The target was Spx, a regulatory protein from Lactococcus. Its site comprised helical segments and adjoining loops, and the binder was a nanobody (VHH).

Target sequence: MLKIYTISSNQETKEAERWLYAHKVKFIEVDLLKELVSTEEILRIVSLTEHGVEEIVETETRAYTRLNLNFKDLKLEDFMELLEENATLLKVPLMLDEKQLQIGFDEDKMQRFLEKPSKKVTDLEQQEMHTG

Starting nanobody: QWQLVESGGGLVQAGGSLRLSCTASGFTFDNLRMGWYRQTAGNEREWVAFIIMSDFTIYADSVKGRFTISRDNAKNTVYLQMNSLKPEDTAVYYCAANYVFRFSETHWGQGTPVTVSS

All structures were computed, and every effect on binding is a prediction drawn from them rather than a measurement. Residues are numbered sequentially along each chain, without an antibody scheme. The site lay within target stretches T39 to E54 and F71 to M80. Each substitution was made in the nanobody, on the best design so far, called the template.

The first design carried F101R in CDR3. F101 had lain against target V53, F71, L74, K75, L76 and F79, pairing its backbone with those of V53 and E54. The design ranked worse than the start. No reliable pose emerged, but a charged side chain probably suited this largely nonpolar pocket poorly.

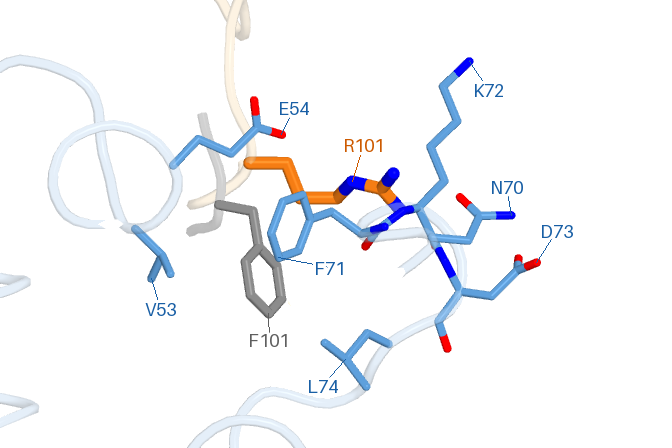
F101R laid onto the template's pose near target V53, F71 and L74, with the old side chain gray, the new one orange and target residues blue. Dashes in these pictures mark polar contacts in a single prediction; the text counts only contacts that most of the models share.

I58V shortened a CDR2 residue that had only grazed target S47. This design scored above the start and became the template. V58 made no lasting contact, while binder F50 now met S47, perhaps because the smaller neighbor left it room.

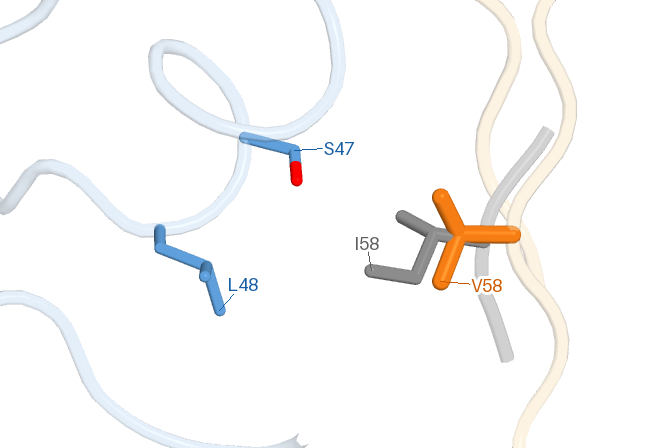
I58V beside target S47 and L48.

D55R reversed the charge of a CDR2 residue with no steady partner on the target. It was predicted to bind far better and was carried forward. R55 lay along target T39 and E40 and formed a salt bridge with E40. A long, positive side chain probably complemented this acidic spot as aspartate could not.

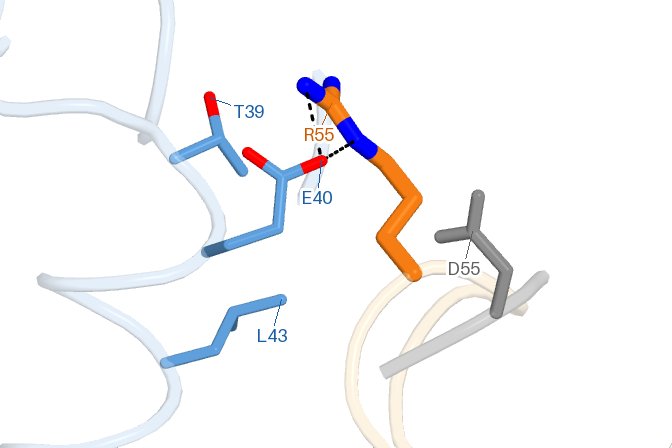
D55R with target T39, E40 and L43.

I52Y and M53N in CDR2 were combined with V100Y in CDR3. On the target, I52 had touched L43, M53 had covered L43, L76 and E77, and V100 had rested on L76. The combination ranked far worse than the template. Y52 met target S47 instead, N53 only brushed L43, and Y100 kept a backbone bond to V53 but left L76. Lost nonpolar packing was a likely cause, though no single substitution could be blamed.

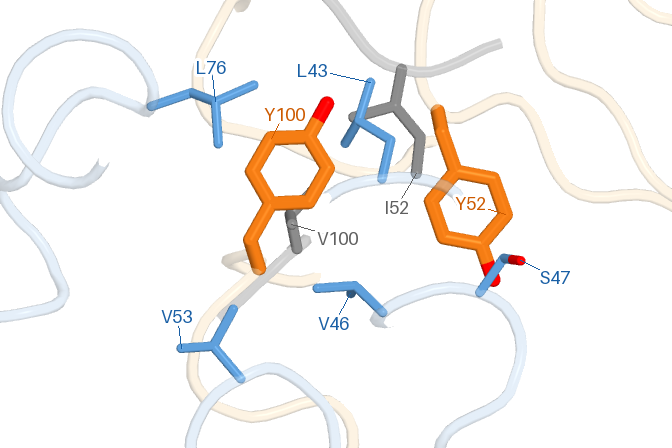
V100Y and I52Y among target L43, S47, V53 and L76.

M53E placed a carboxylate where methionine had met target L43, L76 and E77. The substitution was predicted to be strongly deleterious, and the complex could not be modeled with confidence. Negative charge between two leucines and a glutamate was plausibly costly.

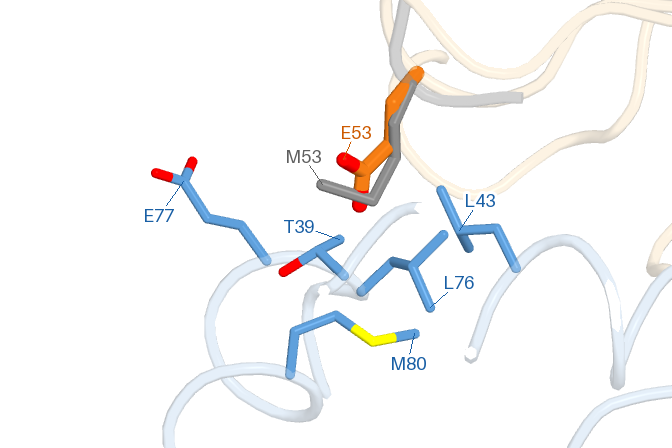
M53E laid onto the template's pose near target L43, L76 and E77.

Another design joined R33K in CDR1, F56N in CDR2 and F101I. R33 had lacked a steady contact, F56 had leaned on target L43, R44 and S47, and F101 had occupied the nonpolar pocket. It scored far below the template. In a shifted pose, K33 bonded to the target backbone at S47 and T49, N56 retained only L43, and I101 stayed in the pocket without its backbone bonds. Removing both rings may have outweighed the gains, but the effects were not separable.

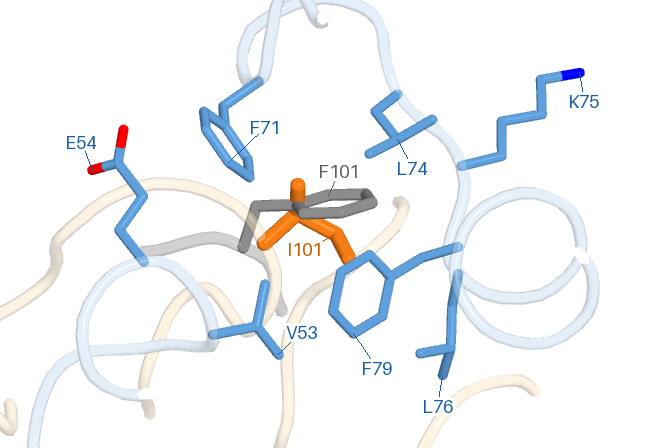
F101I among target V53, F71, L74, L76 and F79.

M53G removed the side chain that had spanned target L43, L76 and E77. Predicted binding was far worse than the template's. No dependable pose was obtained; glycine presumably left the leucines uncovered and may have loosened CDR2.

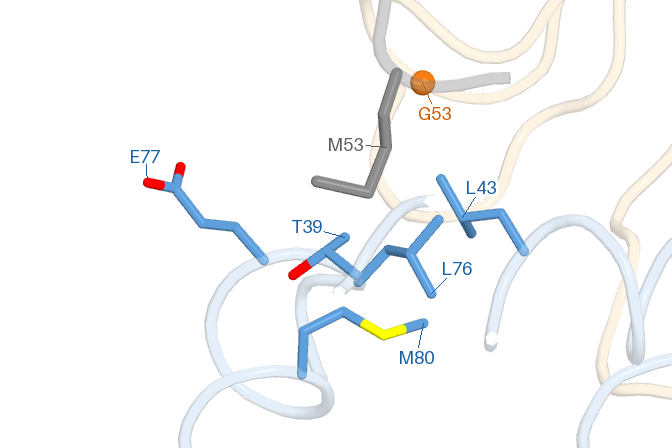
M53G laid onto the template's pose beside target L43, L76 and E77.

L32Y in CDR1, V58N in CDR2 and R102N in CDR3 came together. Of the old residues, only R102 had made even light contact, with target H51 and E54. The design ranked better, and all three substitutions entered the template. N102 brushed the same pair, while Y32 and N58 found no steady partner, so the contacts did not explain the gain.

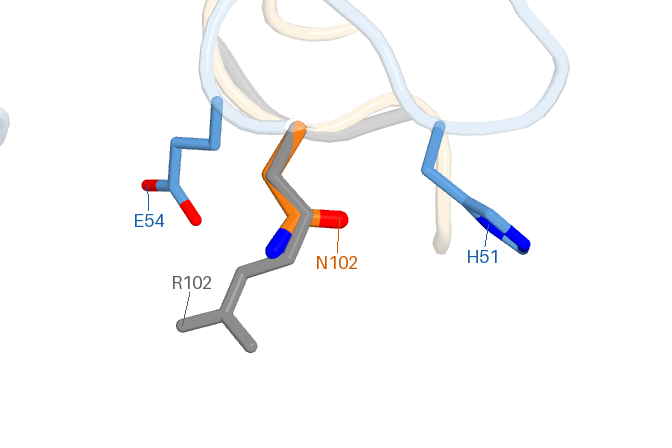
R102N near target H51 and E54.

I52L moved the branch point of a side chain that had rested on target L43. The design was predicted to bind far worse than the new template. L52 reached target L43, V46 and S47, but binder N31 lost its hold on L74, K75 and L76. The altered shape may have displaced CDR1, so that extra local contact carried a cost elsewhere.

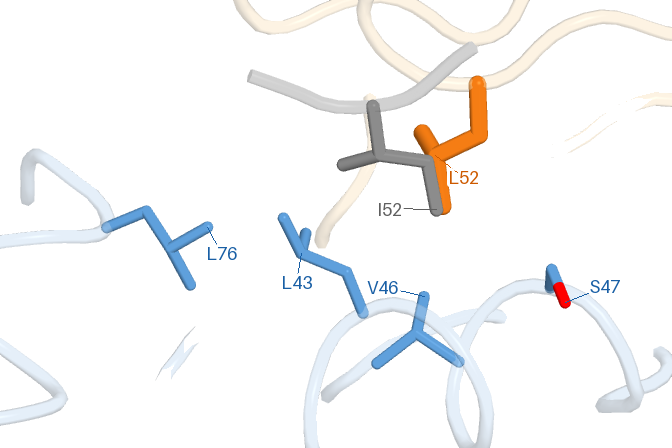
I52L with target L43, V46, S47 and L76.

M53K introduced positive charge where methionine now touched target L43, L76, E77 and M80. It ranked far below the template. K53 kept only L43 and formed no salt bridge with E77, and binder N31 lost its bonds to the target backbone. Lysine apparently offered length without the necessary nonpolar tip.

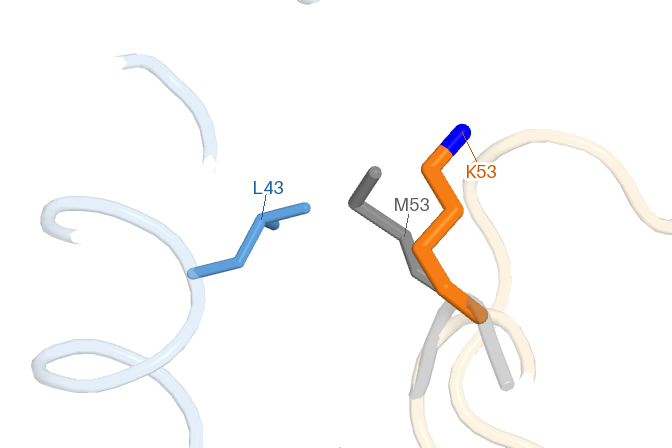
M53K near target L43, with the old binder laid onto the new pose.

R55A cut back the arginine that had contacted target T39, E40 and L43. This was predicted to be highly deleterious. Alanine had no stable contact, the salt bridge was gone, and binder M53 slipped from target L76 and E77, suggesting that arginine also helped seat its neighbors.

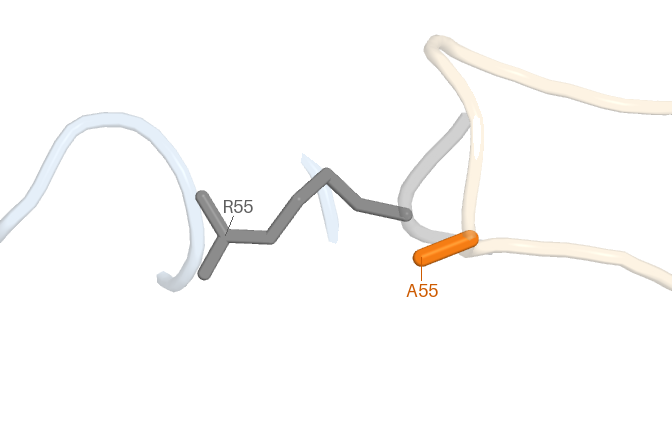
R55A with the old binder laid onto the new pose and no target residue close enough to draw.

F56W enlarged the ring lying on target L43, R44 and S47. The design scored far below the template. W56 touched the same residues, but binder F50 left target S47 and binder N31 no longer pressed on L76. The added bulk probably disturbed the surrounding fit.

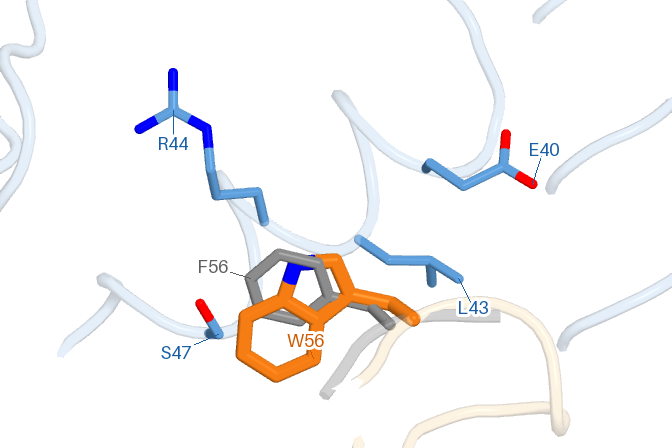
F56W against target E40, L43, R44 and S47.

F103Y added a hydroxyl to a CDR3 ring that had covered target E50, H51 and G52. It ranked far worse than the template. Y103 kept the backbone pairing with H51 and gained a hydrogen bond to the backbone of target V46, but lost E50, while binder N31 lost its packing on L76. The new bond may not have repaid the cost of stripping water from the hydroxyl.

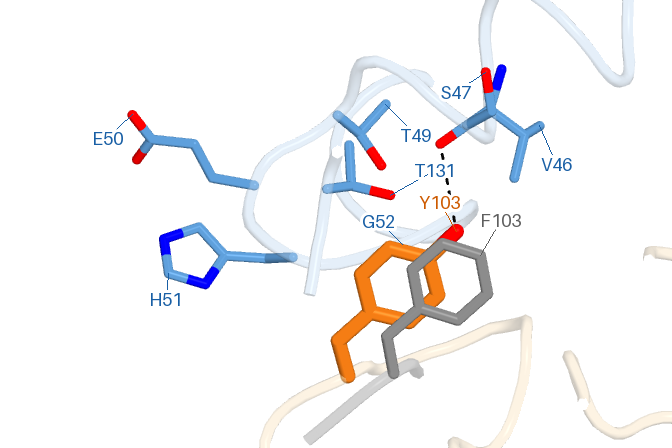
F103Y beside target V46, E50, H51 and G52.

F101V replaced the ring seated among target V53, F71, L74, L76 and F79 with a small branched group. The design was predicted to bind far worse and gave no trustworthy pose. Although nonpolar, valine was probably too short to fill the pocket.

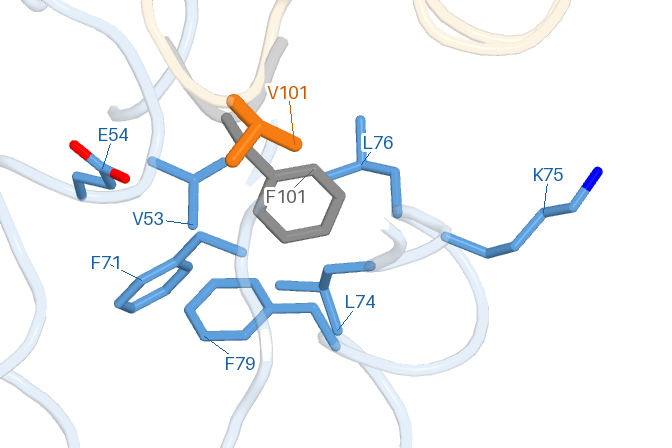
F101V with target V53, F71, L74, L76 and F79.

M53L exchanged one nonpolar side chain for another against target L43, L76, E77 and M80. The result scored far below the template. Leucine kept the first three but missed M80, and binder I52 came away from L43. Together with the earlier substitutions, this suggested that methionine's reach and flexibility mattered along with its nonpolar character.

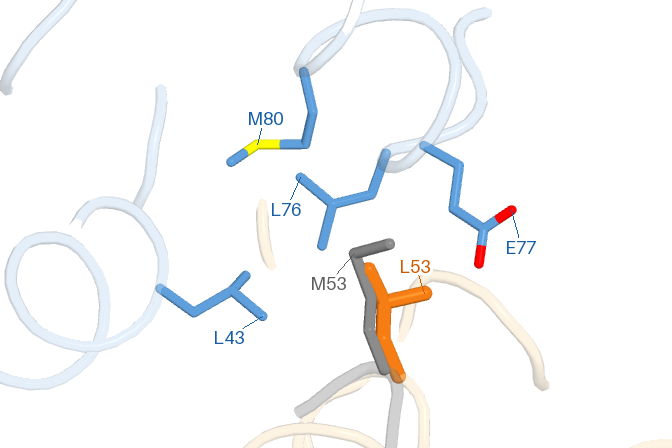
M53L among target L43, L76, E77 and M80.

N31M replaced the CDR1 amide that had hydrogen-bonded to the target backbone at L74 and L76 and nestled against K75 and L76. The predicted effect was strongly deleterious. M31 merely skimmed L76, and binder F50 and M53 also lost contacts. The amide's bonds, which a methionine side chain could not reproduce, probably anchored this edge of the interface.

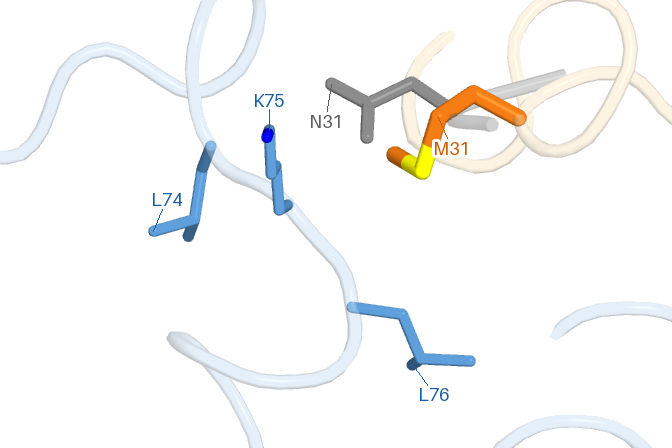
N31M next to target L74, K75 and L76.

Y99N changed a CDR3 residue that had hydrogen-bonded to the backbone of target F71. It was predicted to be beneficial and joined the template. N99 had no persistent contact, but binder F103 now reached target V46. Removing the bulky ring may have let CDR3 settle more favorably.

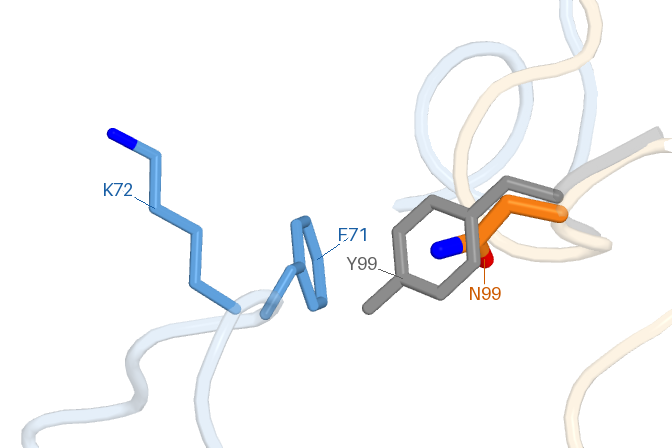
Y99N near target F71 and K72.

M53G was then made on this template, removing the side chain that met target L43, L76, E77 and M80. The design ranked worse. G53 scarcely reached L76, and binder R55 no longer lay against target T39 and E40, again suggesting that methionine supported the packing around it.

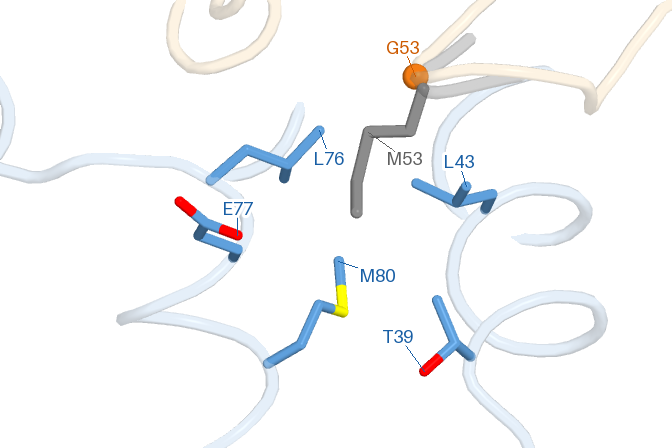
M53G with target T39, L43, L76, E77 and M80.

The best design overall was the one that introduced Y99N. It differed from the start by L32Y, D55R, I58N (by way of valine), Y99N and R102N, ranked far better than the start, and had a confidently predicted interface.

Its sequence: QWQLVESGGGLVQAGGSLRLSCTASGFTFDNYRMGWYRQTAGNEREWVAFIIMSRFTNYADSVKGRFTISRDNAKNTVYLQMNSLKPEDTAVYYCAANNVFNFSETHWGQGTPVTVSS

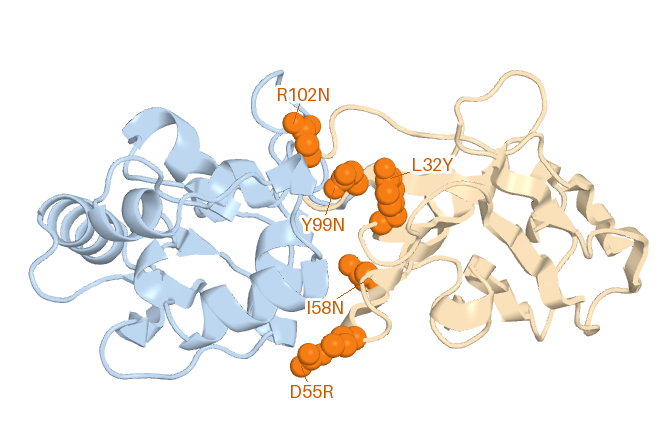
The whole final complex, with the target pale blue, the binder pale orange and side chains that differ from the start as orange spheres.

The predictions favored a binder whose CDR3 paired its backbone with target H51, V53 and E54. In that loop, phenylalanine at 101 filled the nonpolar pocket, phenylalanine at 103 covered target V46 and the E50 to G52 loop, and V100 rested on target L76. In CDR2 they favored methionine at 53 across target L43, L76 and M80, isoleucine at 52 and phenylalanine at 56 against L43, and arginine at 55 opposite E40. In CDR1 they favored asparagine at 31, bonded to the target backbone. Binder positions 58, 99 and 102 accommodated a small polar asparagine, although only at 99 was it tested alone.

The predictions disfavored charged or shorter side chains at binder positions 53 and 101, and the loss of the arginine at 55 or the amide at 31. They also disfavored the seemingly conservative I52L, F56W and F103Y, each of which kept or added local contacts while costing others elsewhere in the interface.